# Mutating a minibinder against a DUF6594 protein

The target was a DUF6594 domain-containing protein from Hypocreales.

Target sequence: MDVENGTGREGFPRLARRMAETPDYETFVFRKFDRLSARNLLHLESKLAYLEWQLDKADEQAAASPDNETLRSLRVWEAFEENSKHAGRLEQTRMKIAEDIRETLKEYRKICCIVS

Starting binder: GKITVYKADDGNLLIIQEVGEKRNTAAYINNNLYILIRNEKQLKRLKEIVEAEELDAEFVEPKFDGYPPRWLKLPAKSTEEAIKKAVKIFRKLN

Here is the predicted structure of the unmutated complex.
């Protein structure tokens, strides 16, 4: 009786071993999540992607601006920080997006530490 | 690069690859693999890959949490198939 099976009901440890045996350039790490943590992490990944897209668009807008202070703010942190304090300026929008990214990364790191 | 596979207790996967400063993300939900499209460069590249390989794939905006990222959706019958498909696509994005 053959008890060595080829069933498709592999647990996570067996799947990890099978993937690790692949002669690819990737190093695999497998981690187990509860459903709520997986949802939160996926949400944060999506949010990061969206914020990065928004920042790319704002940076493009800044690069095309006729405003010398906006152009200077692309090159010099002190200019960016000072100009971001004023309502209506693109630098304020760009700073808000950057702050949202930083906060989202903080949440991300907390989840990665908890579920390890 | 390093690929981290997060497996939820409901069988869903989150697959993340980090290569230098690049990040590729995919999710496996209800027998579908979703590749997260992070920017216009990835969008263009994924369109090329789908056409060149005639992939059974669809560009979608899944309704998660109100954010409108774009995703490439492909069927996958198992977690092993999902991971293999994700890794293959990630290699072509790098």
């Amino acid at each position: 009786m053959d008890v060595e099976n080829g069933t498709g009901r592999e647990g996570f440890p067996r799947l990890a071993r099978r993937m690790a045996e692949t002669p690819d350039y990737e190093t695999f790490v497998f981690r187990k999540f509860d459903r709520l943590s997986a949802r939160n992490l996926l949400h944060l990944e999506s949010k990061l992607a969206y914020l990065e897209w928004q920042l790319d668009k704002a940076d493009e807008q800044a690069a095309a601006s006729p405003d010398n202070e906006t152009l200077r703010s692309l090159r010099v942190w002190e200019a960016f920080e000072e100009n971001s304090k004023h309502a209506g300026r693109l630098e304020q929008t760009r700073m808000k997006i950057a702050e949202d990214i930083r906060e989202t990364l903080k949440e991300y790191r907390k989840i990665c530490c908890i579920v390890s | 690069g390093k690929i981290t596979v997060y497996k939820a207790d409901d069988g869903n996967l989150l697959i993340i690859q980090e290569v230098g400063e690049k990040r590729n993300t995919a999710a496996y939900i209800n027998n579908n693999l979703y590749i997260l499209i992070r920017n216009e460069k990835q969008l263009k590249r994924l369109k090329e890959i789908v056409e060149a390989e005639e992939l059974d794939a669809e560009f979608v905006e899944p309704k998660f949490d109100g954010y409108p990222p774009r995703w490439l959706k492909l069927p996958a019958k198992s977690t092993e198939e999902a991971i293999k498909k994700a890794v293959k696509i990630f290699r072509k994005l790098n």

All structures and binding effects described here came from computational prediction, not laboratory measurement.

## Step 1

In the predictions, p.Tyr6Asp + p.Tyr67Phe + p.Arg70Asn + p.Arg91Leu appeared to compromise binding relative to the template, the best binder so far. No reliable complex emerged. Binder Tyr6 had rested against target Arg31, Phe33 and Leu41, a partly greasy patch that may not suit aspartate, while leucine could not replace Arg91's salt bridges to target Asp24 and Glu26.

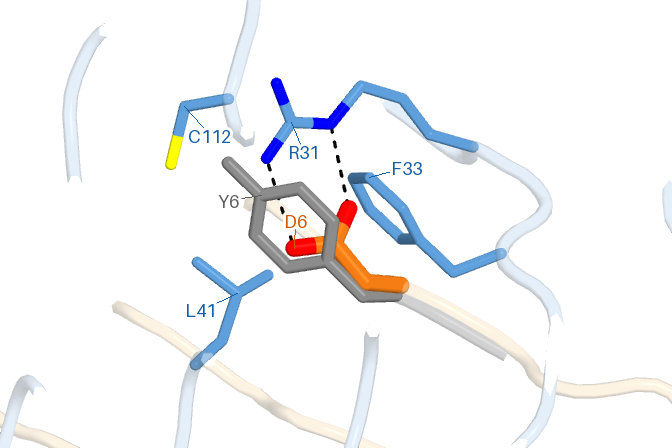
The p.Tyr6Asp site with target Arg31, Phe33 and Leu41; old side chain gray, new orange, target residues blue. Here and below, any dashes link polar atoms that lie close in one sampled model; the text goes by what most predictions agree on, which may be fewer bonds.

## Step 2

The p.Val5Ala + p.Glu40Gln variant was probably a worse binder, and its placement was uncertain. Binder Val5 had paired its backbone with target Val29 and Arg31 and packed against Phe30. Alanine plausibly fitted that site less well, though the change at peripheral Glu40 was not tested separately.

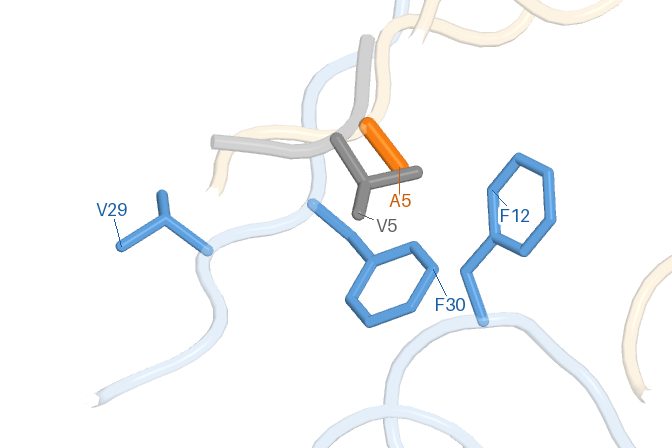
The p.Val5Ala site with target Phe12, Val29 and Phe30.

## Step 3

For p.Ile37Val + p.Arg38Met, the prediction was a loss of affinity, without a dependable pose. Binder Ile37 had made no lasting contact, so suspicion fell on Arg38, whose salt bridges to target Glu45 and Glu52 were impossible for neutral methionine.

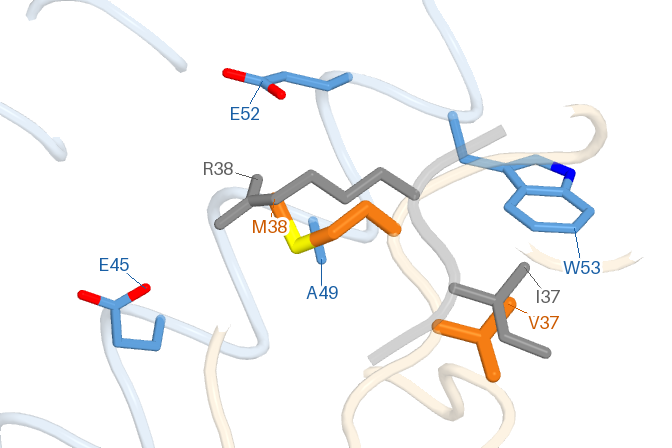
The p.Ile37Val and p.Arg38Met sites with target Glu45, Ala49, Glu52 and Trp53.

## Step 4

All told, p.Asp10Glu + p.Glu40Asp + p.Arg70Glu + p.Glu80Ala was expected to bind more weakly, and could not be placed reliably. Alanine removed binder Glu80's repulsion with target Glu10, but also its salt bridge to Arg18 and its reach toward Leu15 and Met19, possibly a poor trade.

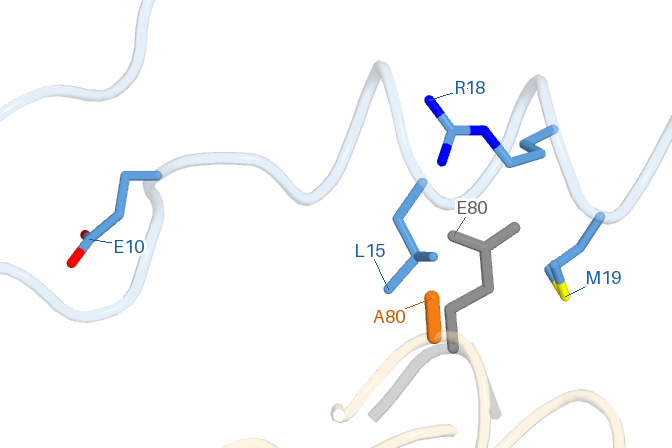
The p.Glu80Ala site with target Glu10, Leu15, Arg18 and Met19.

## Step 5

With p.Tyr6Thr + p.Lys7Glu + p.Glu40Ser + p.Asp65Gly, the modelled interaction gained strength, and this became the template. Thr6 hydrogen-bonded to target Arg31 and still packed against Phe33, so an aromatic ring was dispensable. Glu7 kept the strand pairing and added contact with target Lys32, a plausible neighbour for an acid. Gly65 made a backbone hydrogen bond to target His43. No single mutation could be credited.

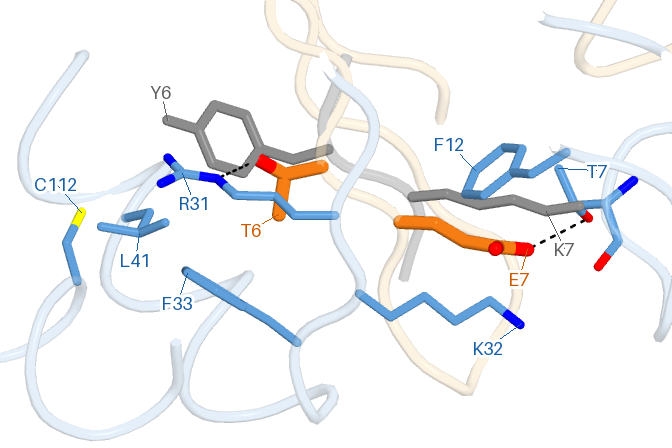
The p.Tyr6Thr and p.Lys7Glu sites with target Phe12, Arg31, Lys32, Phe33 and Leu41.

## Step 6

Computationally, p.Glu7Ser + p.Ala8Ile + p.Asp9Glu + p.Lys84Leu appeared to compromise binding severely, leaving no trustworthy complex. Binder Glu7 and Asp9 had hydrogen-bonded along the target's Arg31 to Arg35 stretch, so altering both, and enlarging the alanine between them, may have disturbed the pairing.

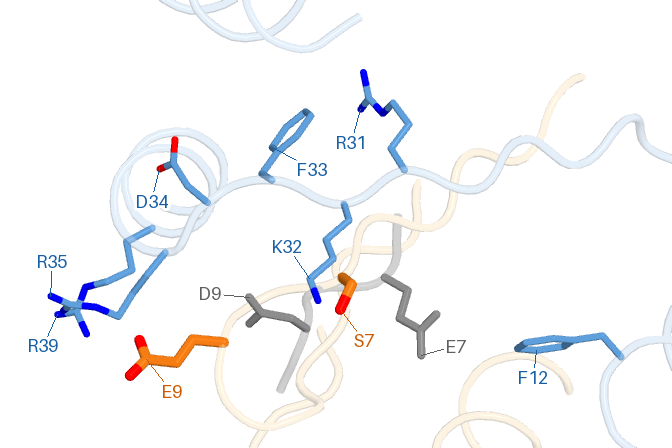
The p.Glu7Ser and p.Asp9Glu sites with target Phe12 and Arg31 through Arg35.

## Step 7

The p.Asp9Glu + p.Arg23Val variant was probably a far worse binder, with no credible pose. Valine could not reproduce binder Arg23's salt bridge to target Glu45 or hydrogen bond to Tyr108. Glutamate might also have misplaced the carboxylate that, in Asp9, lay by the backbone of target Arg35.

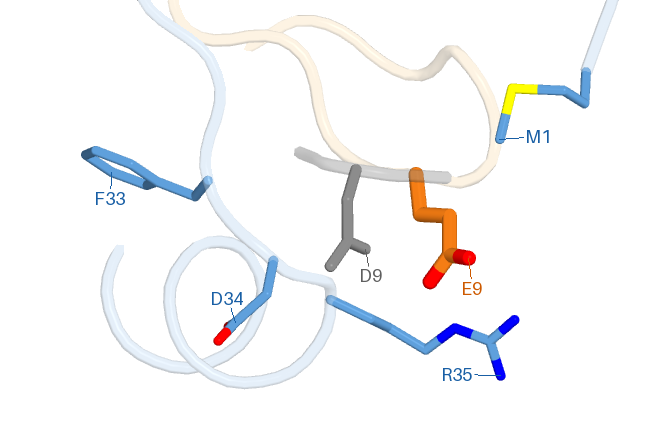
The p.Asp9Glu site with target Phe33, Asp34 and Arg35.

## Step 8

For p.Ile3Thr, the predicted outcome was lower affinity. The backbone still paired with target Thr27 and Val29, and contact with Phe28 survived, but packing against Glu26 disappeared. The smaller, polar side chain presumably covered this surface less well.

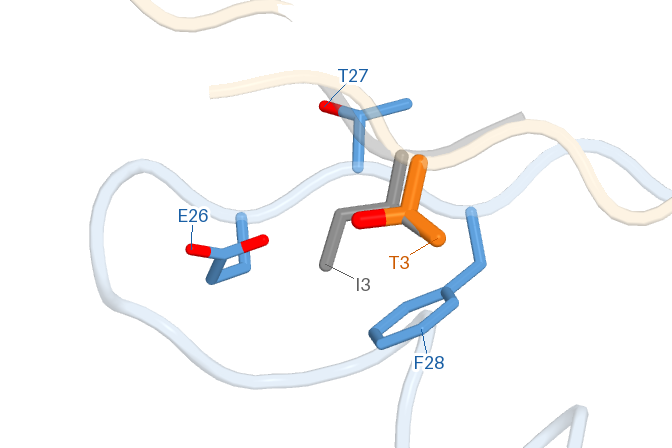
The p.Ile3Thr site with target Glu26, Thr27 and Phe28.

## Step 9

Overall, p.Val5Ile + p.Asp10Ile + p.Gln17Asn + p.Thr25Asn was expected to bind much more weakly, and its position was unresolved. Binder Gln17 and Thr25 had hydrogen-bonded to target Glu26 and Glu45, respectively, geometry that asparagine might not match. Isoleucine may also have crowded Val5's site against target Phe30.

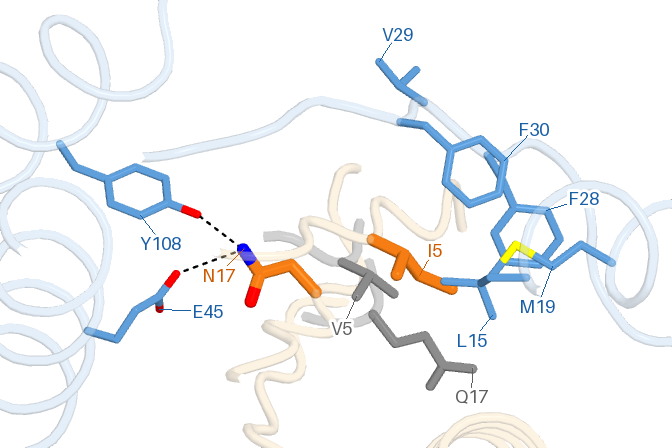
The p.Val5Ile and p.Gln17Asn sites with target Phe28, Val29, Phe30, Glu45 and Tyr108.

## Step 10

The computed interaction of p.Pro69Val gained strength over the template, which it replaced. Proline had touched target Ser46, whereas valine packed against Ala49 and Tyr50, likely a better hydrophobic seat on that helix. Binder Ile37 and Ser40 also picked up contacts with target Trp53.

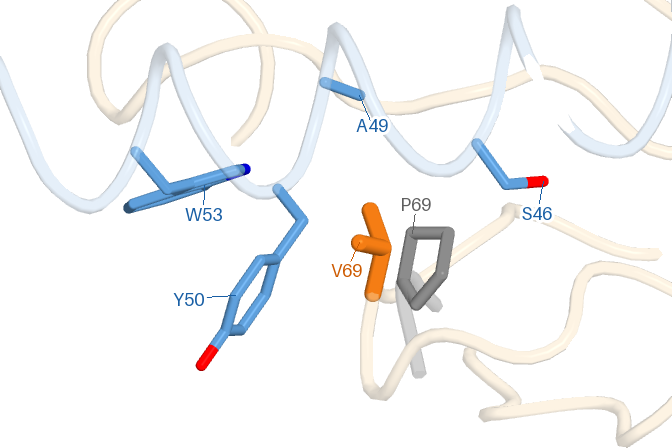
The p.Pro69Val site with target Ser46, Ala49, Tyr50 and Trp53.

## Step 11

In the model, p.Ile3Leu + p.Val5Glu + p.Arg23Glu + p.Val69Thr appeared to damage binding badly, and no convincing pose remained. The binder now carried acids where it had met target Phe30 and Glu45, and a hydroxyl where it had met Ala49 and Tyr50. Any of these could have hurt.

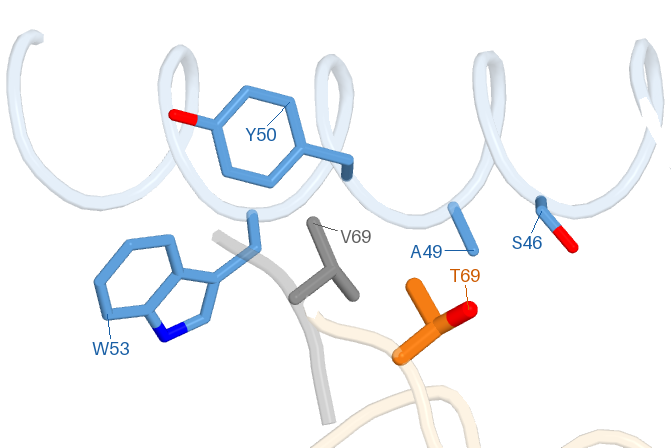
The p.Val69Thr site with target Ser46, Ala49, Tyr50 and Trp53.

## Step 12

The p.Ile3Leu + p.Asp9Ile + p.Ser40Leu + p.Arg91Val variant was probably a worse binder. Leu3 reached target Met19 and Tyr25, and Ile9 paired with Phe33, but Val91 gave up arginine's packing on Tyr25, and binder Val87 left target Phe28. These mixed changes did not clearly explain the decline.

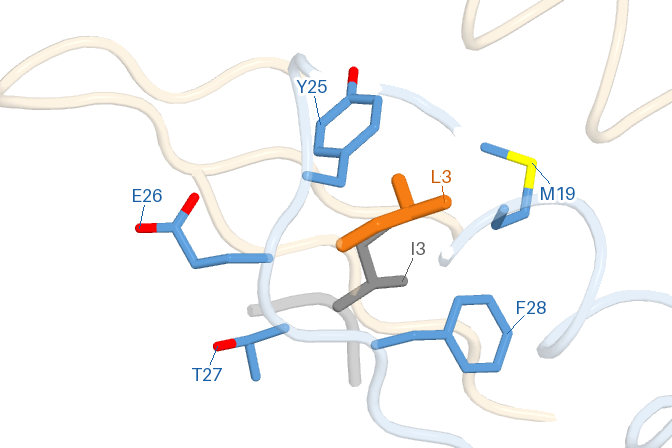
The p.Ile3Leu site with target Met19, Tyr25, Glu26, Thr27 and Phe28.

## Step 13

The prediction for p.Ile37Lys + p.Tyr67Arg was reduced affinity. Tyrosine had lain across target His43, Ser46, Lys47 and Tyr50. Arginine retained only Lys47 and Tyr50 and put positive charge beside that lysine, a likely penalty. Lys37 also lost the backbone hydrogen bond to target Trp53.

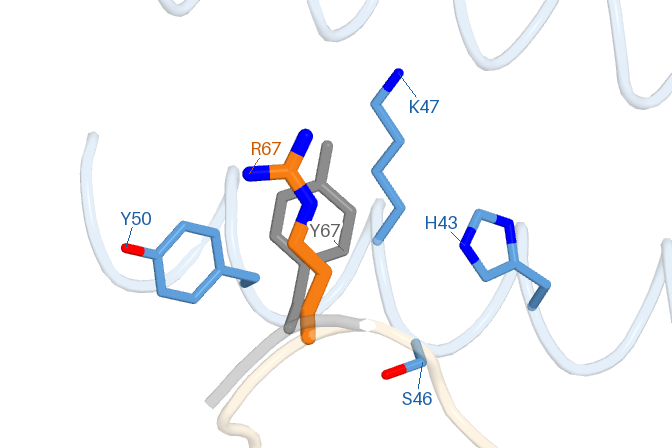
The p.Tyr67Arg site with target His43, Ser46, Lys47 and Tyr50.

## Step 14

On balance, p.Ala8Val + p.Arg23Ser + p.Leu36Arg + p.Arg91Ile was expected to bind more weakly. The binder shifted, with Val8 now against target Arg35 and Ala38. Arg36 took over a salt bridge to target Glu45 but lost leucine's contact with Ala49, while Ser23 only grazed Tyr108. The movement obscured individual effects.

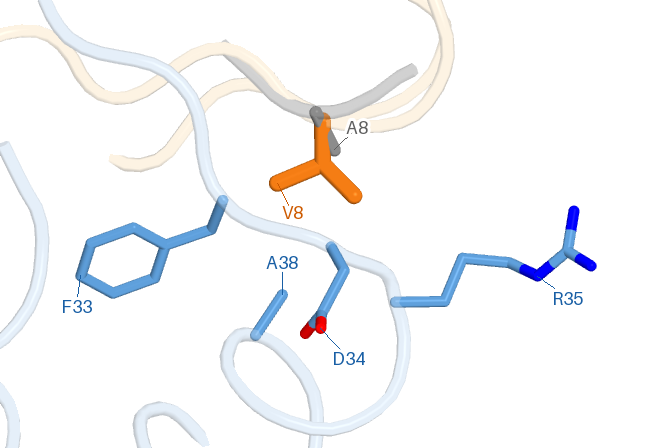
The p.Ala8Val site with target Phe33, Asp34, Arg35 and Ala38, the old binder overlaid on the new pose.

## Step 15

With p.Glu7Ile + p.Thr25Ile, the modelled interaction kept roughly the strength of the template, which was retained. Ile7 exchanged target Lys32 for Phe12 and Phe30 while preserving the backbone pairing. Ile25 still touched target Glu45 but could not hydrogen-bond to it, and binder Arg38 lost its salt bridge there. Hydrophobic gains perhaps offset polar losses.

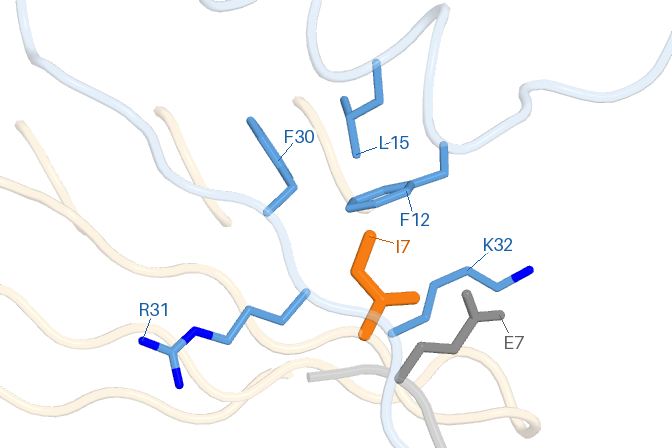
The p.Glu7Ile site with target Phe12, Leu15, Phe30, Arg31 and Lys32.

## Step 16

By prediction, p.Thr4Val + p.Val19Lys appeared to boost binding, and it became the template. Val4 packed against target Arg31 as threonine had. Long, polar Lys19 hydrogen-bonded to target Tyr108 where valine had made no stable contact, an attractive explanation, although the mutations were never separated.

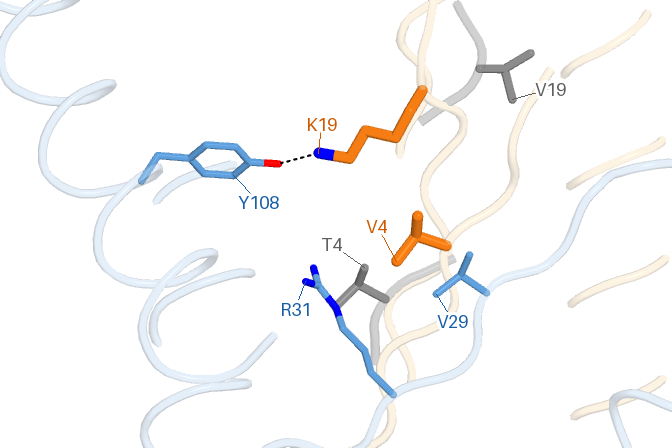
The p.Thr4Val and p.Val19Lys sites with target Val29, Arg31 and Tyr108.

## What the predictions favored

The best design combined steps 5, 10 and 16, and was predicted with a confident interface to bind far better than the start.

Final binder: GKIVVTEADDGNLLIIQEKGEKRNTAAYINNNLYILIRNSKQLKRLKEIVEAEELDAEFVEPKFGGYPVRWLKLPAKSTEEAIKKAVKIFRKLN

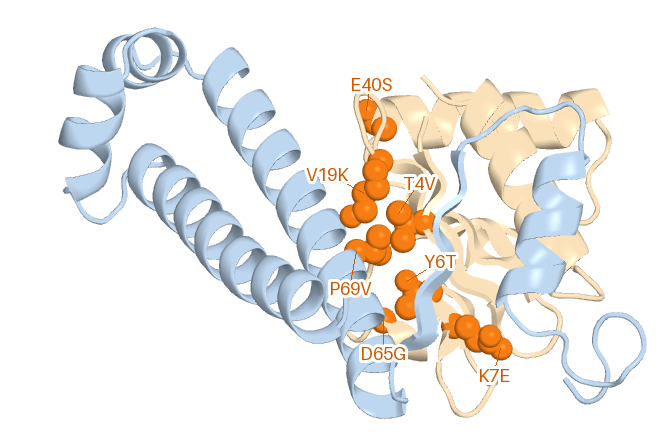
The final complex, target pale blue and binder pale orange, with changed side chains as orange spheres.

The predictions favored a binder strand paired with target Thr27 to Phe33. It carried isoleucine at position 3 against target Phe28, valine at 5 against Phe30, threonine at 6 bonding to Arg31, and aspartate at 9 near Arg35. Position 7 seemed more tolerant.

Along the target helix, they favored binder Val69 and Tyr67 over target Ala49 and Tyr50, with hydrophobic Leu13 and Ile15 covering Leu42. Target Glu45, Glu52 and Tyr108 suited basic or hydrogen-bonding partners: binder Gln17, Lys19, Arg23 and Arg38. On the binder's last helix, Glu80 complemented target Arg18, and Arg91 complemented Glu26.

The clearest thing to avoid was a small polar residue at binder position 3. Replacing Val5, Asp9 or those interface arginines, or putting positive charge beside target Lys47, also accompanied weaker predicted binding, though always alongside other mutations.